# Fitting a minibinder to a PadR domain

How does a small protein grip a surface where greasy side chains sit right beside charges and exposed backbone? That is the problem posed by this site on an archaeal transcription regulator PadR N-terminal domain-containing protein. Its leucines and phenylalanines offer nonpolar surface to cover, while nearby polar groups give up their water only at a cost.

Target sequence: MRGLLSFLILFLLSKRELNGDELACELERRRGVKPNPGTIYPALKELLRRGHVVFTAKGKQKVYRLTPSGLKSLKTAVALFKKTFSDVFACE

Starting binder, 94 residues: NEIAKRLLRLMERYEKRMIEVVKEAIEERESGETDENPPDSYLAIEMNLEFYVEFFEGLYKMLKENGDEETRKEGERIYNEFLREAKKLLKRLQ

In silico complex, binder last:
């Protein structure tokens, strides 16, 4: 599983529901690199399998949203990142 | 040169800290301190550890491109040490 990609997906979905195309656009905007469909959909599939993300079918599109478990995982991941980079966040 | 030395210092600074943060998080999960742990803790810890692997891979690539032989060898040693520890921790999360 790709750690940064999974984190960004959870972060984006914490803001609002997104379909796959919208997720790809948001990831490109934030990373500056066009996402490969072969990377984003496997990451979504794994998050779905773990129960951190769910979707609702809207026509032929899937609209993804974060579950309470996914939000908790995001918050825990952020706390761990802050712990690792405490010298940066303790700051100036 | 100067860029490669800065990259090496970053690798040296964060190698052990990254492993320690992840290891401590795993130990908290294994201690059973909360009933909620397996799903939420697994993903959070995995995302952190995999990000750190990606982080070190990027640093090492840039160090290889910019460093002299001595700097590249030291960077390789740190990178391989980090990967060994990271692999052990990933297995504990599986």
């Amino acid at each position: 599983m790709r750690g940064l990609l999974s984190f960004l997906i959870l972060f984006l979905l914490s803001k609002r529901e997104l379909n796959g195309d919208e997720l790809a656009c948001e990831l490109e905007r934030r990373r500056g690199v066009k996402p490969n469909p072969g990377t984003i959909y496997p990451a979504l599939k794994e998050l779905l399998r773990r129960g951190h993300v769910v979707f609702t079918a809207k026509g032929k599109q899937k609209v993804y949203r974060l579950t309470p478990s996914g939000l908790k995982s995001l918050k825990t991941a952020v706390a761990l990142f802050k712990k690792t980079f405490s010298d940066v966040f303790a700051c100036e | 040169n100067e860029i490669a030395k800065r990259l090496l210092r970053l690798m040296e600074r964060y190698e052990k800290r990254m492993i320690e943060v992840v290891k401590e998080a795993i130990e908290e999960r294994e201690s059973g301190e909360t009933d909620e742990n397996p799903p939420d803790s697994y993903l959070a810890i995995e995302m952190n550890l995999e990000f750190y692997v990606e982080f070190f891979e990027g640093l090492y690539k840039m160090l290889k491109e910019n460093g002299d032989e001595e700097t590249r060898k030291e960077g390789e040693r740190i990178y391989n040490e980090f990967l060994r520890e990271a692999k052990k921790l990933l297995k504990r999360l599986q």

The binder meets the site mainly with two helices and the loop between them. Each round applies one or two substitutions to the binder that is the running best, then compares the variant with it. Every structure and outcome here is a computer prediction, with no laboratory measurement behind it.

Round 1. With p.Ala44Ile, the design ranks far lower. Ala44, on the binder's second helix, rests its methyl group against target Ser73, Thr76 and Ala77. With isoleucine, no reliable complex is predicted. The helices probably approach too closely here to admit a branched side chain, and the starting design stays the running best.

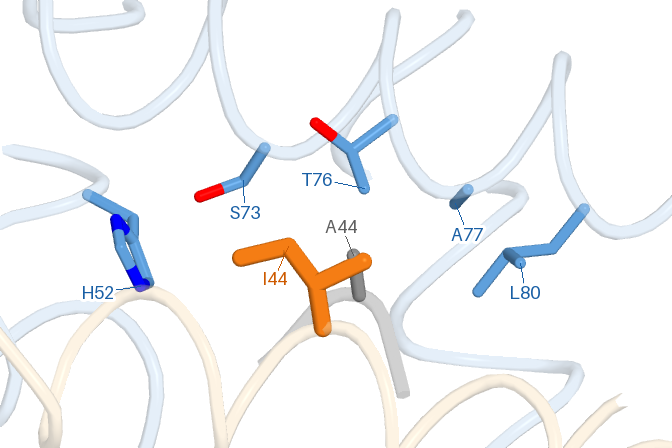
The p.Ala44Ile substitution near target Ser73, Thr76 and Ala77, with the old side chain gray, the new one orange and target residues blue. In every panel, a dashed line is a polar contact in that particular model; only those that persist from model to model count as bonds in the text.

Round 2. Together, p.Val21Ser and p.Ala25Leu sharply decrease predicted affinity. Both sit on the first helix, where Val21 covers target Leu80, Lys83 and Thr84, and Ala25 also meets Leu80. The variant has no dependable placement on the target. Serine may remove useful nonpolar surface, or leucine may crowd its surroundings, but the pairing hides which matters. Neither is kept.

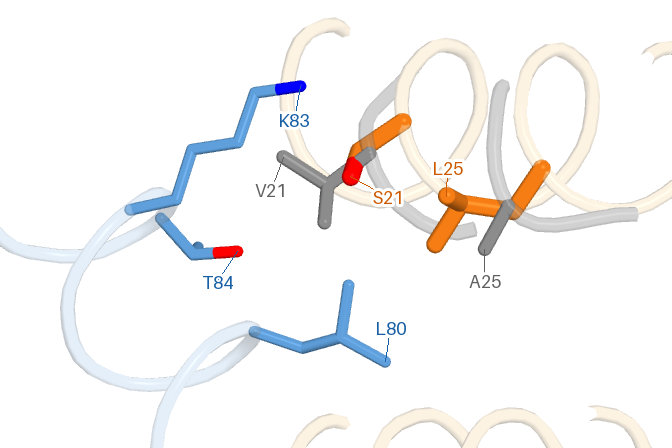
The p.Val21Ser and p.Ala25Leu substitutions beside target Leu80, Lys83 and Thr84.

Round 3. The variant carrying p.Ala44Phe and p.Asn48Asp is expected to be a much weaker binder. Binder Asn48 lies against target Leu80 and Phe81 and hydrogen bonds to the backbone of Ala77 and Phe81. Aspartate would bring a charge into that largely nonpolar setting, while phenylalanine needs far more room than Ala44. Either could explain why the binding mode becomes uncertain, and both are discarded.

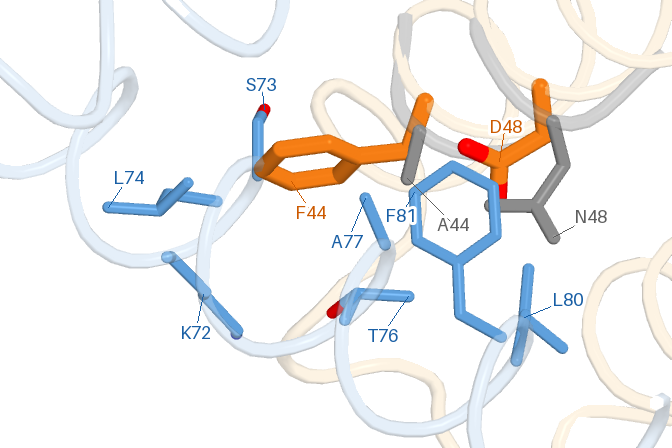
The p.Ala44Phe and p.Asn48Asp variant laid onto the earlier design's pose, with target Ser73, Thr76, Ala77, Leu80 and Phe81.

Round 4. Predicted affinity decreases with p.Met47Phe. On the binder's second helix, Met47 reaches target Gly3, Ser6, Phe7 and Leu10. Phenylalanine keeps the other contacts but loses Phe7. Both side chains are hydrophobic, so the difference is probably one of shape: a flexible chain can follow a surface that a rigid ring cannot. Methionine stays.

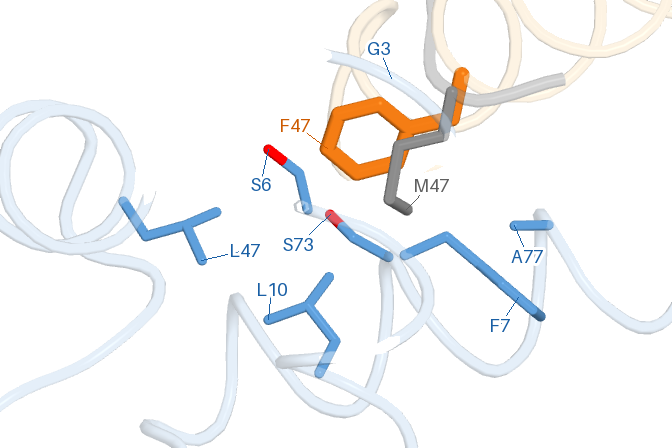
The p.Met47Phe substitution among target Gly3, Ser6, Phe7 and Leu10.

Round 5. Combining p.Met18Asn with p.Met47Gln ranks far lower. Met18, on the binder's first helix, normally lies over target Thr84 and Phe85, while Met47 covers the patch around target Phe7. With amides at both positions, the prediction finds no convincing complex. Burying polar groups against these surfaces is plausibly costly, though the share of each is unknown. Both methionines remain.

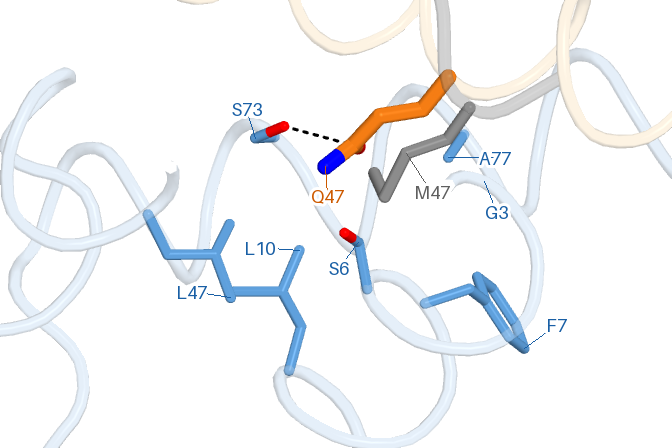
The p.Met47Gln substitution with target Gly3, Ser6, Phe7 and Leu10.

Round 6. The pair p.Tyr14Phe and p.Val21Trp produces a large decrease in predicted affinity. Binder Tyr14 sets its ring against target Phe85 and hydrogen bonds to Asp87, a bond that phenylalanine's side chain cannot make. Tryptophan, meanwhile, is far larger than the valine facing target Leu80, Lys83 and Thr84. The missing hydroxyl, the added bulk or both may be why no trustworthy pose emerges. The running best is unchanged.

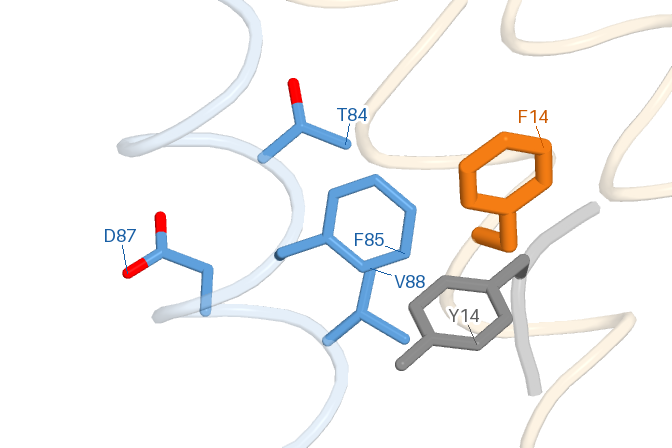
The p.Tyr14Phe substitution near target Thr84, Phe85 and Asp87.

Round 7. With p.Glu2Lys and p.Asp40Ile, the design ranks about the same. Binder position 2 makes no lasting contact with either charge. In the loop, Asp40 hydrogen bonds to target Ser69 and, through a backbone contact, to Ser73, whereas isoleucine only grazes Thr76. Binder Ser41 picks up a hydrogen bond to Ser73, and binder Phe51 loses target Leu4. These changes may roughly cancel, and the pair is not carried forward.

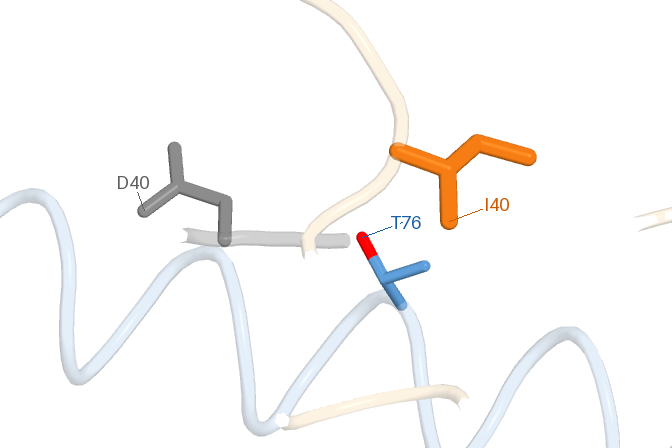
The p.Asp40Ile substitution near target Thr76, with the old binder laid onto the new pose.

Round 8. Introducing p.Leu43Tyr and p.Asn48Ala increases predicted affinity. Tyrosine meets the same target residues as leucine, namely Leu47, Arg50 and His52, with a ring suited to such mixed polar and nonpolar company. Ala48 gives up asparagine's hydrogen bonds but still touches target Leu80 and Phe81. Elsewhere, binder Ile45 reaches Leu80, and binder Tyr52 and Glu54 gain hydrogen bonds to the backbone of target Leu80 and Leu4, respectively. Binder Ala25 loses Leu80, and Ala44 loses Ala77. The second helix seems to settle differently, though neither substitution can be credited alone. This variant becomes the running best.

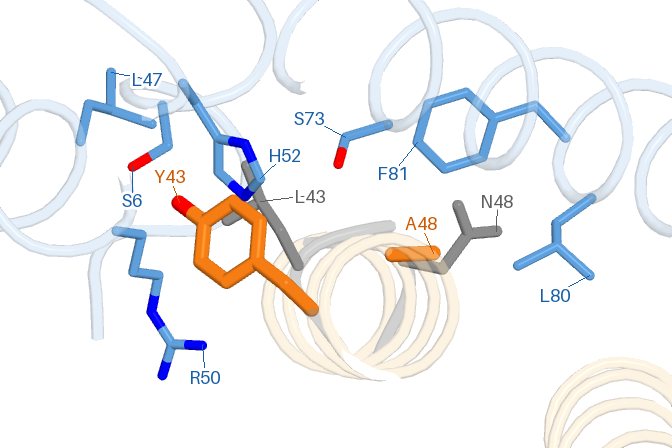
The p.Leu43Tyr and p.Asn48Ala substitutions with target Leu47, Arg50, His52, Leu80 and Phe81.

Round 9. A much weaker binder is expected from p.Met47His with p.Glu54Trp. Histidine puts a polar ring where methionine meets target Phe7 and Leu10. Tryptophan removes the carboxylate of Glu54, which hydrogen bonds to the backbone of target Gly3 and Leu4. The complex can no longer be modelled with confidence, perhaps because two neighboring holds are disturbed at once. Both substitutions are dropped.

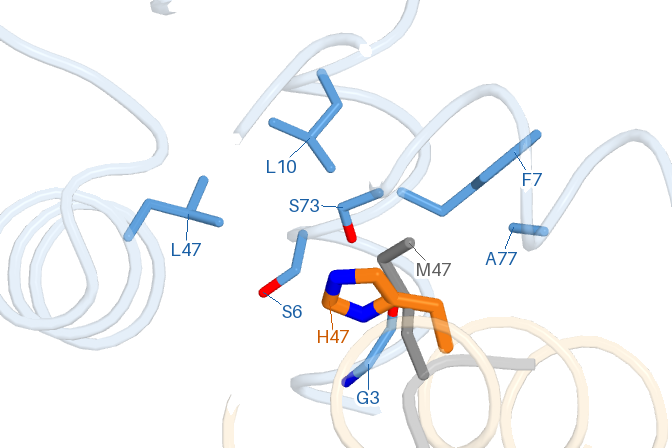
The p.Met47His substitution beside target Gly3, Ser6, Phe7 and Leu10.

Round 10. The design with p.Met47Thr and p.Glu54Gln ranks far lower, and its position on the target is unresolved. Threonine is short and branched, so it probably cannot span methionine's patch from target Gly3 to Leu10. Glutamine keeps glutamate's length but lacks its charge, which may weaken the bonds to the target backbone. The two effects cannot be separated, and the running best stands.

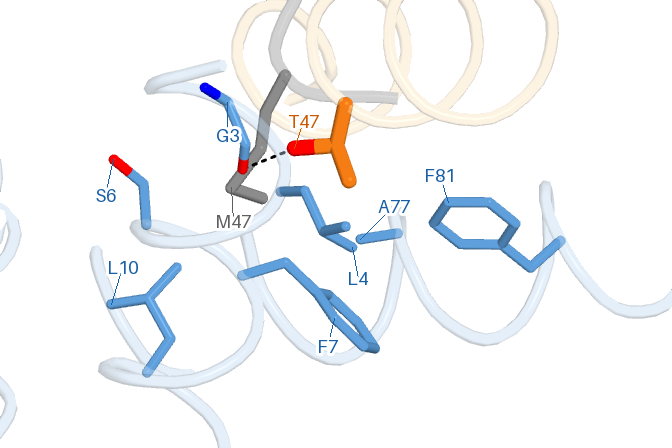
The p.Met47Thr substitution with target Gly3, Ser6, Phe7 and Leu10.

Round 11. Predicted affinity decreases steeply with p.Asp40Glu and p.Ala44Phe. In the running best, Asp40 contacts target Ser69, Lys72 and Ser73, and Ala44 sits against Ser73 and Thr76. The variant yields no credible arrangement. Given rounds 1 and 3, bulk at position 44 is the likelier cause, although the longer acid at 40 is not tested alone. Neither is retained.

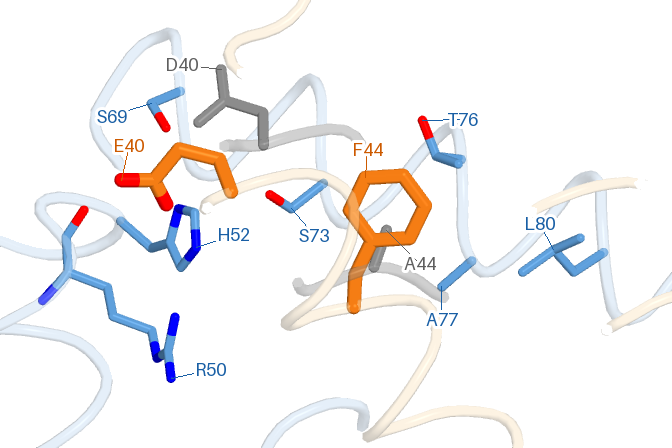
The p.Asp40Glu and p.Ala44Phe substitutions near target Ser69, Ser73, Thr76 and Ala77.

Round 12. Making p.Glu50His and p.Glu54Asp gives a design that ranks lower. Binder Glu50 lies against target Met1 and hydrogen bonds to the backbone of Gly3, while histidine only brushes them. Asp54 preserves the bonds to target Gly3 and Leu4, but binder Met47 loses Gly3. Acids suit the exposed backbone NH groups at the start of a helix, so losing the one at 50 is a plausible cause, though shortening 54 may contribute. Both glutamates stay.

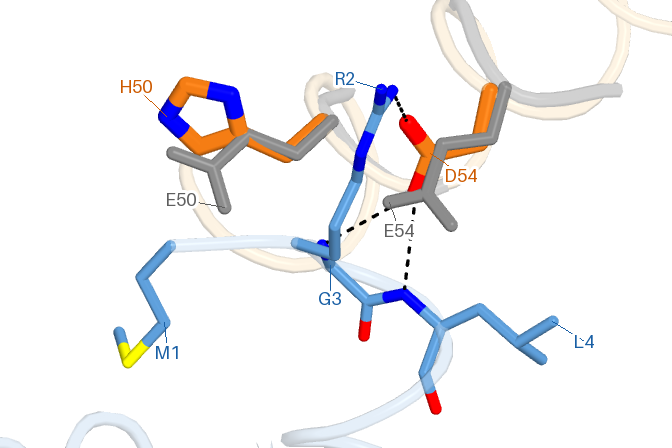
The p.Glu50His and p.Glu54Asp substitutions beside target Met1, Arg2, Gly3 and Leu4.

Round 13. Predicted affinity is essentially unchanged by p.Glu36Asp. In the binder's loop, Glu36 has no persistent partner on the target, and aspartate makes only glancing contact with Lys72 and Thr76. Keeping the same charge at the edge of the interface apparently changes little, and the substitution is left behind.

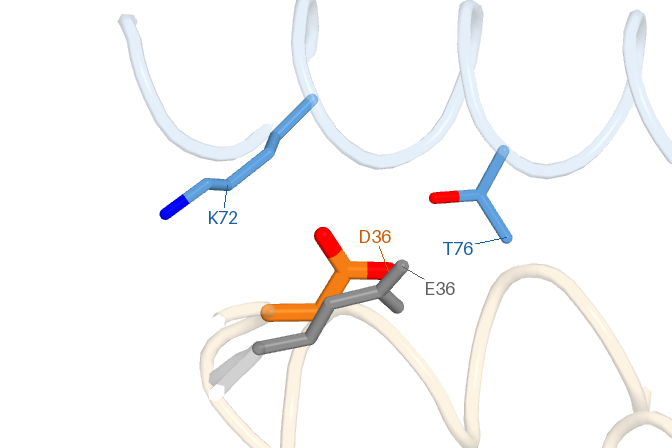
The p.Glu36Asp substitution near target Lys72 and Thr76.

Round 14. With p.Ala44Gly and p.Ala48Gln, the design is expected to be a stronger binder. Lacking alanine's methyl group, Gly44 only skims target Ser73, Thr76 and Ala77. Gln48 lies against Ala77 and Leu80, where alanine met Leu80 and Phe81. Binder Ala25 regains Leu80, while binder Tyr52 loses Phe81. Glycine may ease a tight approach as glutamine fills space a turn along the helix, but only the combination is tested. It becomes the running best.

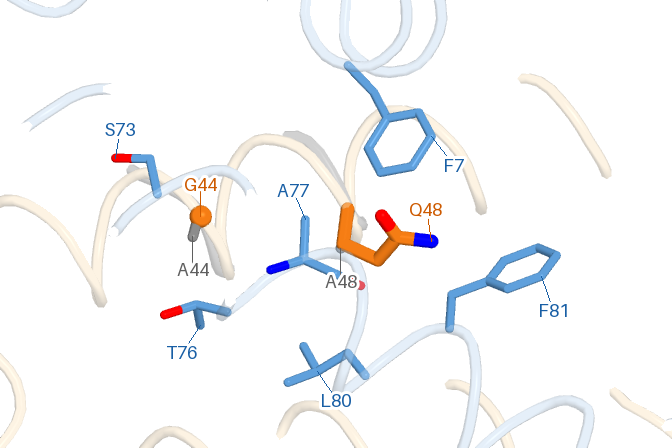
The p.Ala44Gly and p.Ala48Gln substitutions with target Ser73, Thr76, Ala77, Leu80 and Phe81.

Round 15. On its own, p.Asp40Val ranks higher. Valine gives up aspartate's contacts with target Ser69 and Ser73 and only lightly touches Lys72 and Thr76. The gains appear nearby in the binder's loop: Asn37 and the backbone of Pro38 hydrogen bond to target Lys72, and Ser41 rests against it. The benefit therefore seems to come from repositioning the loop. Isoleucine brought no gain in round 7, but that was a larger residue, in a different background, with a second substitution. Val40 joins the running best.

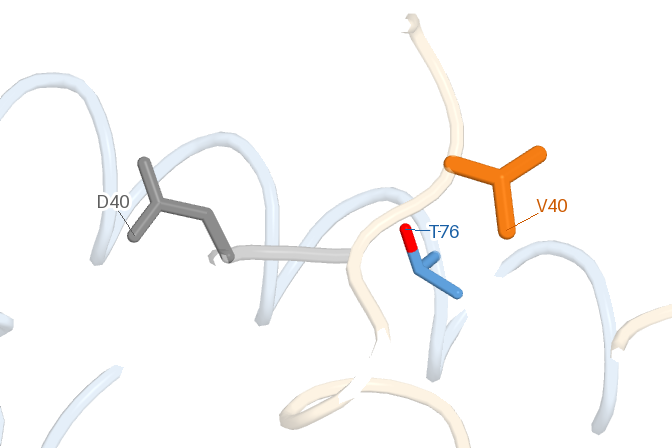
The p.Asp40Val substitution near target Thr76, with the old binder laid onto the new pose.

Round 16. Pairing p.Ala25Ser with p.Gln48His greatly decreases predicted affinity. Serine retains only a faint contact with target Leu80. Histidine keeps glutamine's partners and adds target Phe81, and binder Pro38 now leans on Lys72. However, binder Asn37 loses its hydrogen bond to Lys72, and binder Tyr52 loses its bond to the Leu80 backbone. A rigid ring or a new hydroxyl may disturb the fit around Leu80, though the contacts do not fully explain so large a drop. Both are rejected.

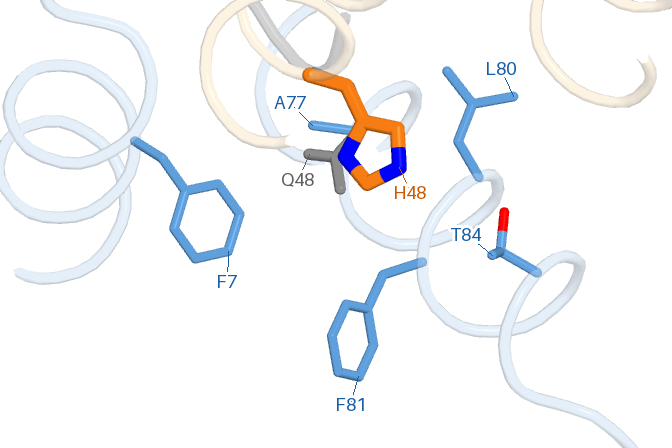
The p.Gln48His substitution among target Ala77, Leu80, Phe81 and Thr84.

Round 17. The variant with p.Val22Met and p.Pro39Ile is expected to be a weaker binder. On the first helix, Met22 makes fuller contact with target Leu80 than valine does, while loop position 39 stays at the fringe of Lys72 and Thr76. Yet binder Val21 loses Leu80, and Tyr14 loses target Thr84. Methionine may displace its neighbors, or removing proline may loosen the loop. The running best holds.

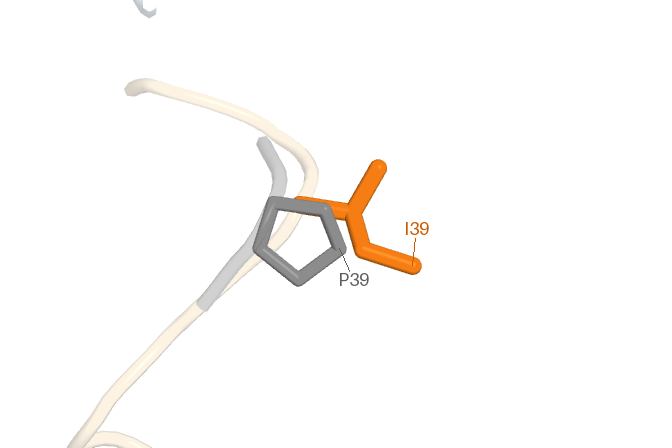
The p.Pro39Ile substitution, with no target residue close enough to be drawn.

The best design overall is the one from round 15, carrying p.Asp40Val, p.Leu43Tyr, p.Ala44Gly and p.Asn48Gln relative to the start. It ranks far higher than the starting design, and its interface is predicted with confidence.

Final sequence: NEIAKRLLRLMERYEKRMIEVVKEAIEERESGETDENPPVSYYGIEMQLEFYVEFFEGLYKMLKENGDEETRKEGERIYNEFLREAKKLLKRLQ

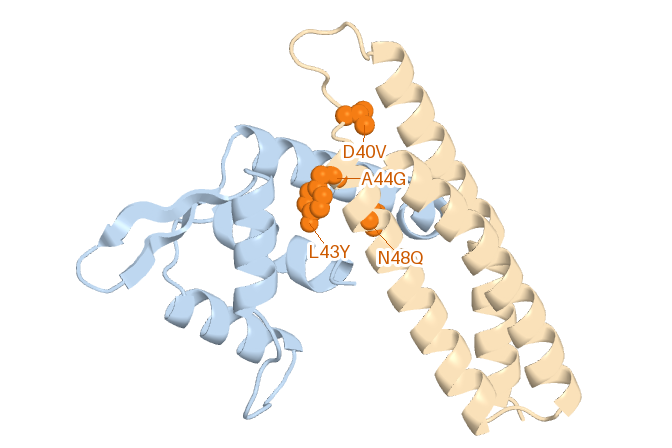
The whole final complex, with the target pale blue, the binder pale orange and side chains that differ from the start as orange spheres.

What does this target want from a binder? The predictions favor a closely fitted, largely nonpolar center. Binder Met47 covers target Phe7 and Leu10, and binder Phe51 meets Leu4 and Phe81. Binder Tyr14 and Met18 lie over target Thr84 and Phe85, while Val21, Ala25 and Ile45 gather around target Leu80. Position 44 appears to need a tiny residue, with glycine favored alongside glutamine at 48. Tyrosine at 43 fits against target Leu47, Arg50 and His52, although its benefit is never isolated.

Around that center, the favored design supplies polar partners. Binder Glu50 and Glu54 engage the backbone at the start of the target's first helix, and binder Tyr52 hydrogen bonds to Thr84 and the Leu80 backbone. Salt bridges join binder Arg13 and Arg17 to target Asp87, binder Glu24 to Lys83, and binder Glu46 to Arg50, though no round tests them directly. Valine at 40 is favored, apparently because it helps the loop engage target Lys72.

The predictions argue most directly against bulk at binder position 44 and against phenylalanine in place of Met47. With less certainty, because the substitutions come in pairs, they also discourage polar residues at 18 and 47, large changes in size or polarity at 21 and 25, histidine at 48, and removing the acids at 50 and 54.